Scientist: The target is the chemotaxis protein CheW from a Bdellovibrionales bacterium: MGNKEKYICFKLGDELFASPLSKVVEIYQLQDLEPIKKGVSIFLGNFNAGALEIPLLDLAKIVGRKNKTTQHEESCIVIFDLSDGPWGALVENLEGIITFDSSDIQGYSEPDSPIYGKAMGVKNTYKLINPEKMVNKIDRLRWSSNKYQTAS

The starting design is a 67-residue minibinder: MDDDEFLELMEKKVEDSGFLSSPEAKKIFKQLREAIENGDSMDITNYSLETRIFIVRLLLEYERKQR

Here is the predicted structure of the unmutated complex.
């Protein structure tokens, strides 16, 4: 009947979001990384995880939030396994691991939005983010062409 | 190594290293077992960020085992 799946849950501003845990590769604290090089638009920059250079996304901007005032002590980076490689997203607070049945999910989609629905938990409702849609095709090509120069 | 053996080793490791006190480790690993066995949700907001990341990493390792 139902199909249960685990989701990583986090905050962007005052709003709650979730993505399938199966799409997550790793999580880093900001202080565990070398200083992030300045990015452009929705890119906060990039960082190295071993031999891989990973782009870091401003997920709050991507989901249409106006104000993301500061990073804080509980912010972290979630690495998602996208079809073209690992991509990082900054989240403002790591809330938990929540299991949703497919019946808890009310789906909808829009062509240019990573939001694909909402999930109703016991106390809260979570906006569901499809990590594959966090970055449009043009910005993926720009990153893969290595156009974003790291400055020191 | 099966899942119960893995969790017991990790619980002992974090206790022996001092990363978690024995009461903290018992509480967290009870929640982890319930999340894995029953599909229970885990609210981790009351733990330090370092501990929250540890919990998520352990669950990622489990998810990879299940494929």

Where do they meet?

Colleague: A binder loop runs along the target's strand from Glu95 to Thr99, making backbone hydrogen bonds. The binder's third helix covers the target's Leu21, Val24, Ile27 and Ile97, with salt bridges to Lys6, Glu26 and Glu74 around them. All structures and binding effects here come from prediction, not measurement. Each round changes the template, meaning the best design so far.

Scientist: Is it true that the binder's R52K change weakens binding?

Colleague: No, predicted binding is stronger, and this becomes the template. In the third helix, Lys52 keeps arginine's salt bridge to the target's Glu74 and its hydrogen bonds to Asn93 and the Leu94 backbone. It also rests against Leu94, so the slimmer side chain may fit better. Elsewhere, the backbone of the binder's Ala35 gains a hydrogen bond to the target's Lys6.

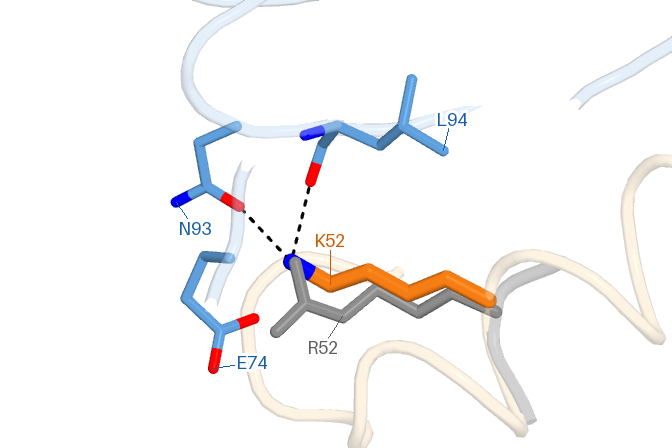
R52K beside Glu74, Asn93 and Leu94, with the old side chain gray, the new one orange and target residues blue. These views use one predicted model apiece and draw its polar contacts as dashes; a bond that most other predictions lack is treated as absent in the text.

Scientist: What happens with E50A?

Colleague: Predicted binding stays put, as does the template. Glutamate and alanine at this third-helix position both merely graze the target's Gln29, so there is probably little to lose.

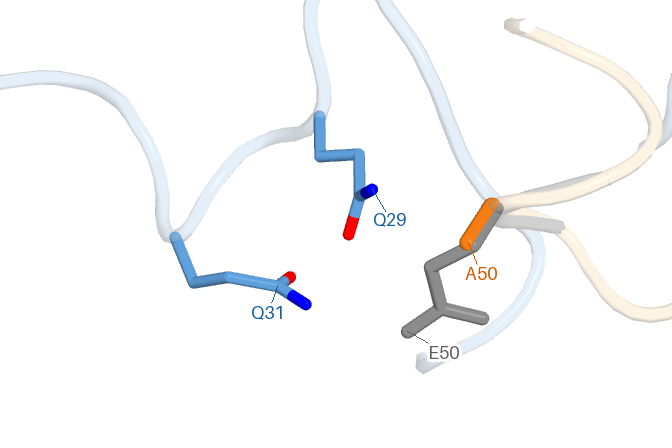
E50A with the target's Gln29 and Gln31.

Scientist: Up, down or flat for G39D+M42I?

Colleague: Up, in the prediction, and both loop changes join the template. Asp39 keeps glycine's backbone hydrogen bond to the target's Thr99 and adds a salt bridge to Lys6. Ile42 retains methionine's backbone pairing with the target's Ile97, and its branched side chain may favor an extended shape. Either change could be responsible.

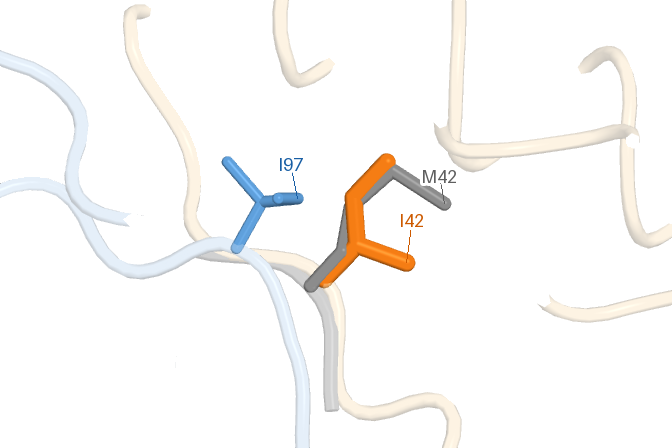
M42I with the target's Ile97.

Scientist: Is binding impaired by E50I?

Colleague: No, it is predicted to be preserved, and the template stands. Isoleucine only brushes the target's Gln29, as glutamate does. This position seems too peripheral to reward a larger hydrophobic group.

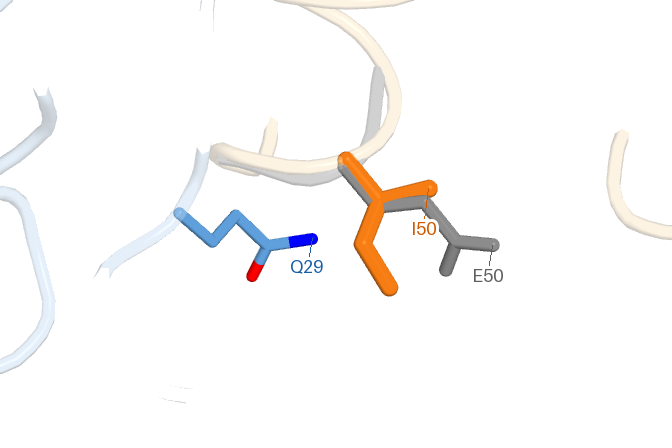
E50I with the target's Gln29.

Scientist: Would K52E tighten or loosen the grip?

Colleague: Loosen it greatly, by prediction, so Lys52 stays. Glu52 loses the bonds to the target's Glu74, Asn93 and Leu94, and the binder's loop loses backbone bonds to Glu95 and Thr99. Glutamate probably repels Glu74, and it cannot donate hydrogen bonds as lysine and arginine do.

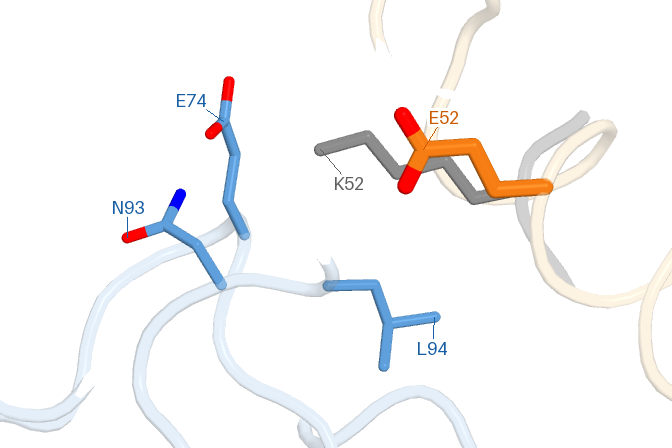
K52E with the target's Glu74, Asn93 and Leu94.

Scientist: Am I right that R64V binds more poorly than the template?

Colleague: No, computed binding is comparable, and the template is unchanged. Near the end of the third helix, Arg64 hydrogen-bonds to the backbone of the target's Val25, while valine makes no lasting contact. New contacts from the binder's Leu59 and Arg67 to the target's Leu21 may compensate.

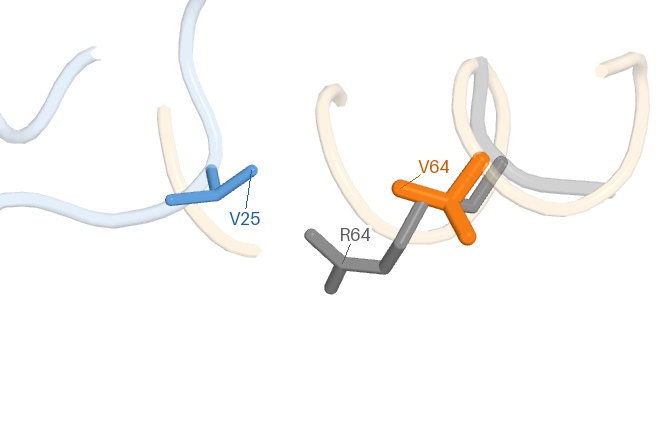
R64V with the target's Val25.

Scientist: What does A35E+I53Y do?

Colleague: Predicted binding falls sharply, and neither is kept. In the second helix, Glu35 loses alanine's backbone bond to the target's Lys6. In the third, Tyr53 still meets the target's Ile27 but gives up isoleucine's contact with Gln29. The binder's Lys52 also loses its salt bridge. The bulky ring may displace the helix, though I cannot separate the two changes.

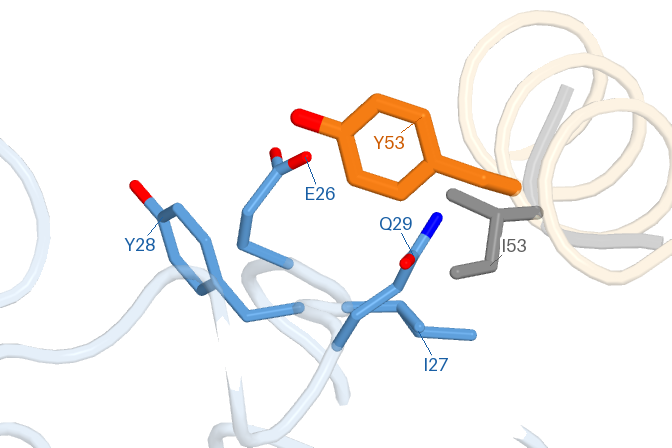
I53Y with the target's Glu26, Ile27, Tyr28 and Gln29.

Scientist: Does R67Q send binding up, down or nowhere?

Colleague: The prediction is flat, so the template keeps Arg67. Neither side chain at the binder's tail engages the target consistently, which likely makes the charge dispensable.

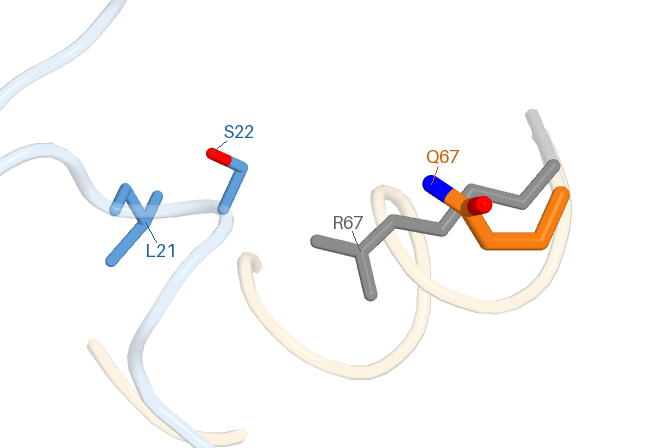
R67Q with the target's Leu21 and Ser22.

Scientist: Does I42H impair binding?

Colleague: Yes, severely in the model, so Ile42 stays. His42 keeps the backbone pairing with the target's Ile97 and even leans against that residue. However, the binder's Ala35, Asp39 and Thr45 lose backbone bonds to the target's Lys6, Thr99 and Glu95, respectively. A polar ring may seat the loop less well than methionine or isoleucine.

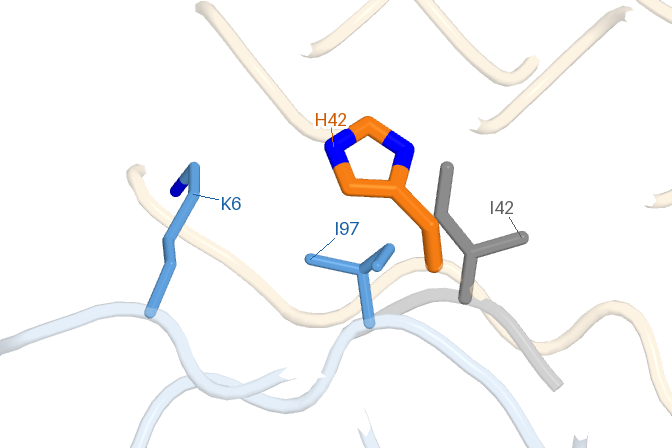
I42H with the target's Lys6 and Ile97.

Scientist: Tighter or looser with I42E+D43L?

Colleague: Much looser, as modelled, and both are dropped. Glu42 forms a salt bridge with the target's Lys123 but loses the pairing with Ile97. Leu43 gives up aspartate's faint touch on the target's Glu95, and the loop's bonds to Thr99 disappear. The loop seems to slip off the strand, though either change might cause that.

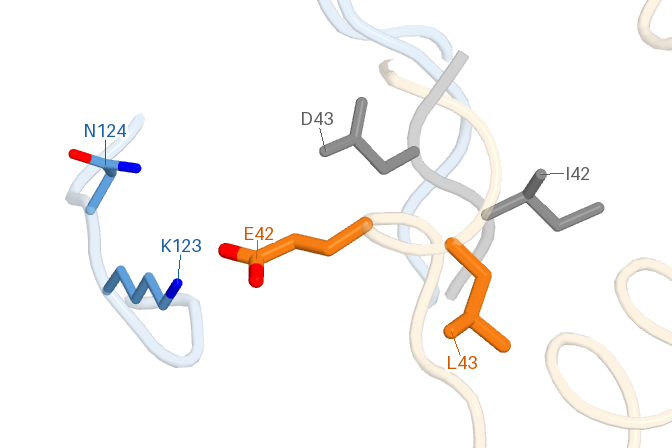
I42E+D43L near the target's Lys123 and Asn124, with the old binder laid onto the new pose.

Scientist: Is it fair to expect weaker binding from I53L+V56Q?

Colleague: Yes, far weaker in the prediction, so the template stands. Leu53 keeps isoleucine's contacts with the target's Ile27 and Gln29. Val56 sits against the target's Ile27 and Ile97, whereas Gln56 leaves Ile27 and reaches Leu94, Gly96 and Ile97. The loop loses backbone bonds to Ile97 and Thr99. A longer, polar side chain in this hydrophobic spot is a plausible cause, but it is not tested alone.

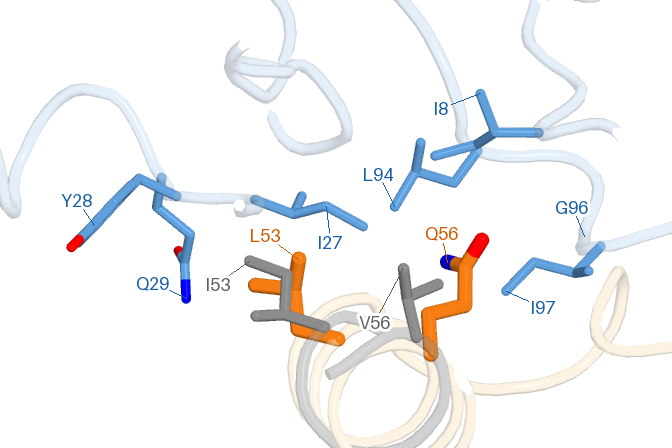
I53L+V56Q with target residues including Ile27, Gln29, Leu94, Gly96 and Ile97.

Scientist: What happens with L49S?

Colleague: Expected binding drops steeply, so Leu49 stays. Early in the third helix, leucine nestles against the target's Gln29, Glu74 and Cys76. Serine only skims Gln29, Glu73 and Glu74, and is probably too small and polar to fill the space.

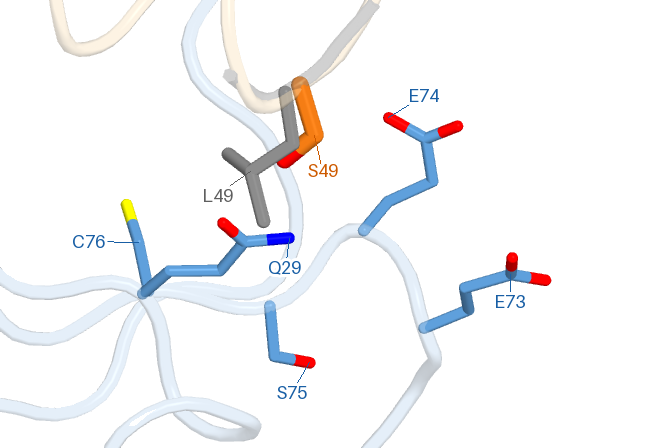
L49S with the target's Gln29, Glu73, Glu74 and Cys76.

Scientist: And L49F: up, down or flat?

Colleague: Flat, by prediction, leaving the template as it is. Phenylalanine covers the same target residues as leucine: Gln29, Glu74 and Cys76. Together with serine, this suggests the position needs hydrophobic bulk but gains nothing from a ring.

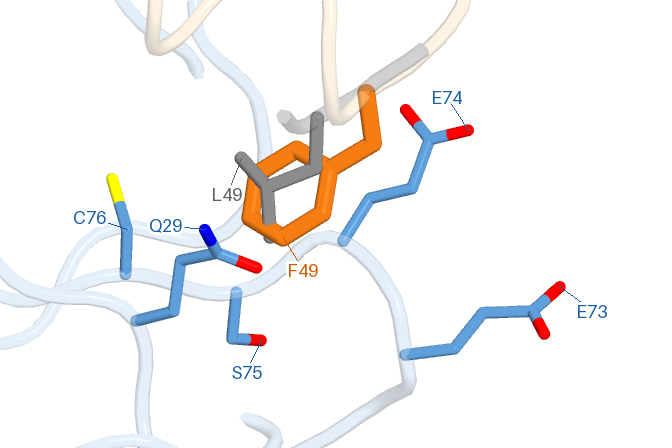
L49F with the target's Gln29, Glu74 and Cys76.

Scientist: Does binding suffer with L60Y?

Colleague: Yes, the predicted loss is large, and Leu60 stays. In the third helix, tyrosine keeps leucine's contacts with the target's Leu21 and Val24 and adds hydrogen bonds to Glu26 and the Val25 backbone. These contacts don't explain the drop. Crowding, or the cost of taking polar groups out of water, might outweigh the new bonds.

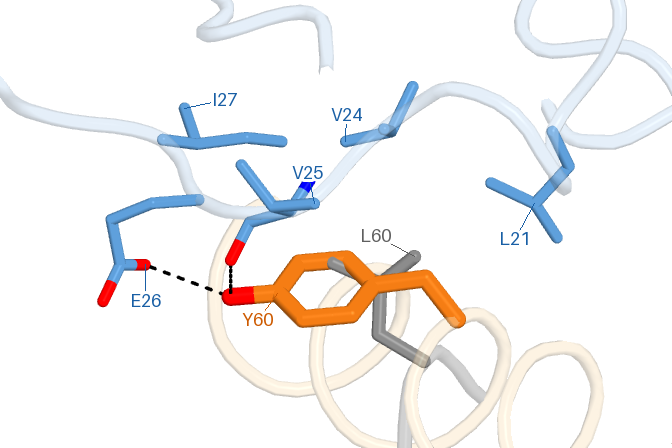
L60Y with the target's Leu21, Val24, Val25 and Glu26.

Scientist: Would I44L tighten or loosen the hold?

Colleague: It is predicted to tighten it, and Leu44 enters the template. This loop residue keeps its backbone pairing with the target's Glu95 and still lies against Glu95 and Gly96. It loses isoleucine's contact with Leu94, and the binder's Thr45 loses a backbone bond to Glu95, so the contacts don't account for the gain. Leucine's shape may simply sit more comfortably.

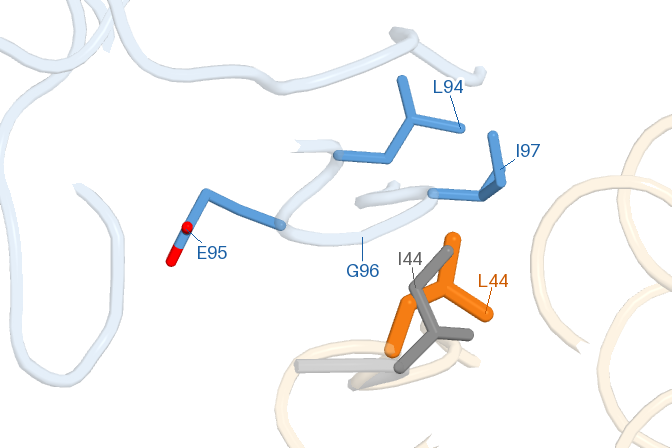
I44L with the target's Leu94, Glu95, Gly96 and Ile97.

Scientist: Is it true that D43E+R57H binds more poorly?

Colleague: Yes, far more poorly in the model, and neither is kept. Glu43, like aspartate, hardly reaches the target's Glu95. In the third helix, His57 keeps arginine's hydrogen bond to the target's Ile27 backbone and lies against Glu26 and Ile27, but the salt bridge to Glu26 is gone. Losing it to a shorter, mostly neutral side chain is the likelier cause, although the changes come together.

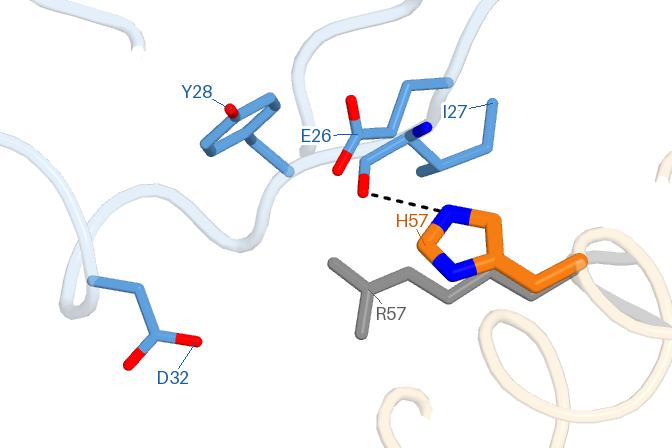
R57H with the target's Glu26, Ile27, Tyr28 and Asp32.

Scientist: Which design is best overall?

Colleague: The one carrying G39D+M42I+I44L+R52K. It is predicted to bind far better than the start, with a confidently modelled interface: MDDDEFLELMEKKVEDSGFLSSPEAKKIFKQLREAIENDDSIDLTNYSLETKIFIVRLLLEYERKQR

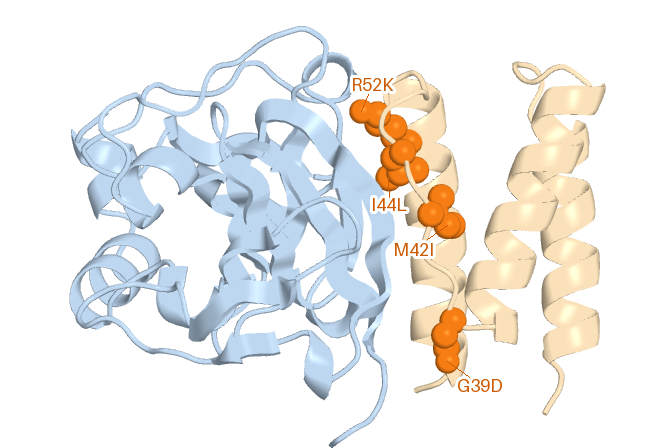
The final complex, with the target pale blue, the binder pale orange and side chains that differ from the start as orange spheres.

Scientist: So what does this target want from a binder?

Colleague: The predictions favor a loop whose backbone pairs with the target's Glu95 and Ile97 and bonds to Thr99. On the binder, that goes with leucine at 44, and with isoleucine at 42 alongside aspartate at 39, which faces the target's Lys6.

In the binder's third helix, they favor a positive charge at 52 for the target's Glu74, preferably lysine, and probably arginine at 57 for Glu26. Position 49 suits leucine or phenylalanine, and 60 prefers leucine to tyrosine. Ile53 and Val56, over the target's Ile27, look worth keeping, though that evidence comes from paired changes. Binder positions 50, 64 and 67 tolerate the substitutions tried.

The predictions disfavor an acid at 52, serine at 49, histidine at 42 and possibly glutamate there too. Extra hydrogen bonds or salt bridges do not guarantee better predicted binding, especially when the loop loses its hold on the target's strand.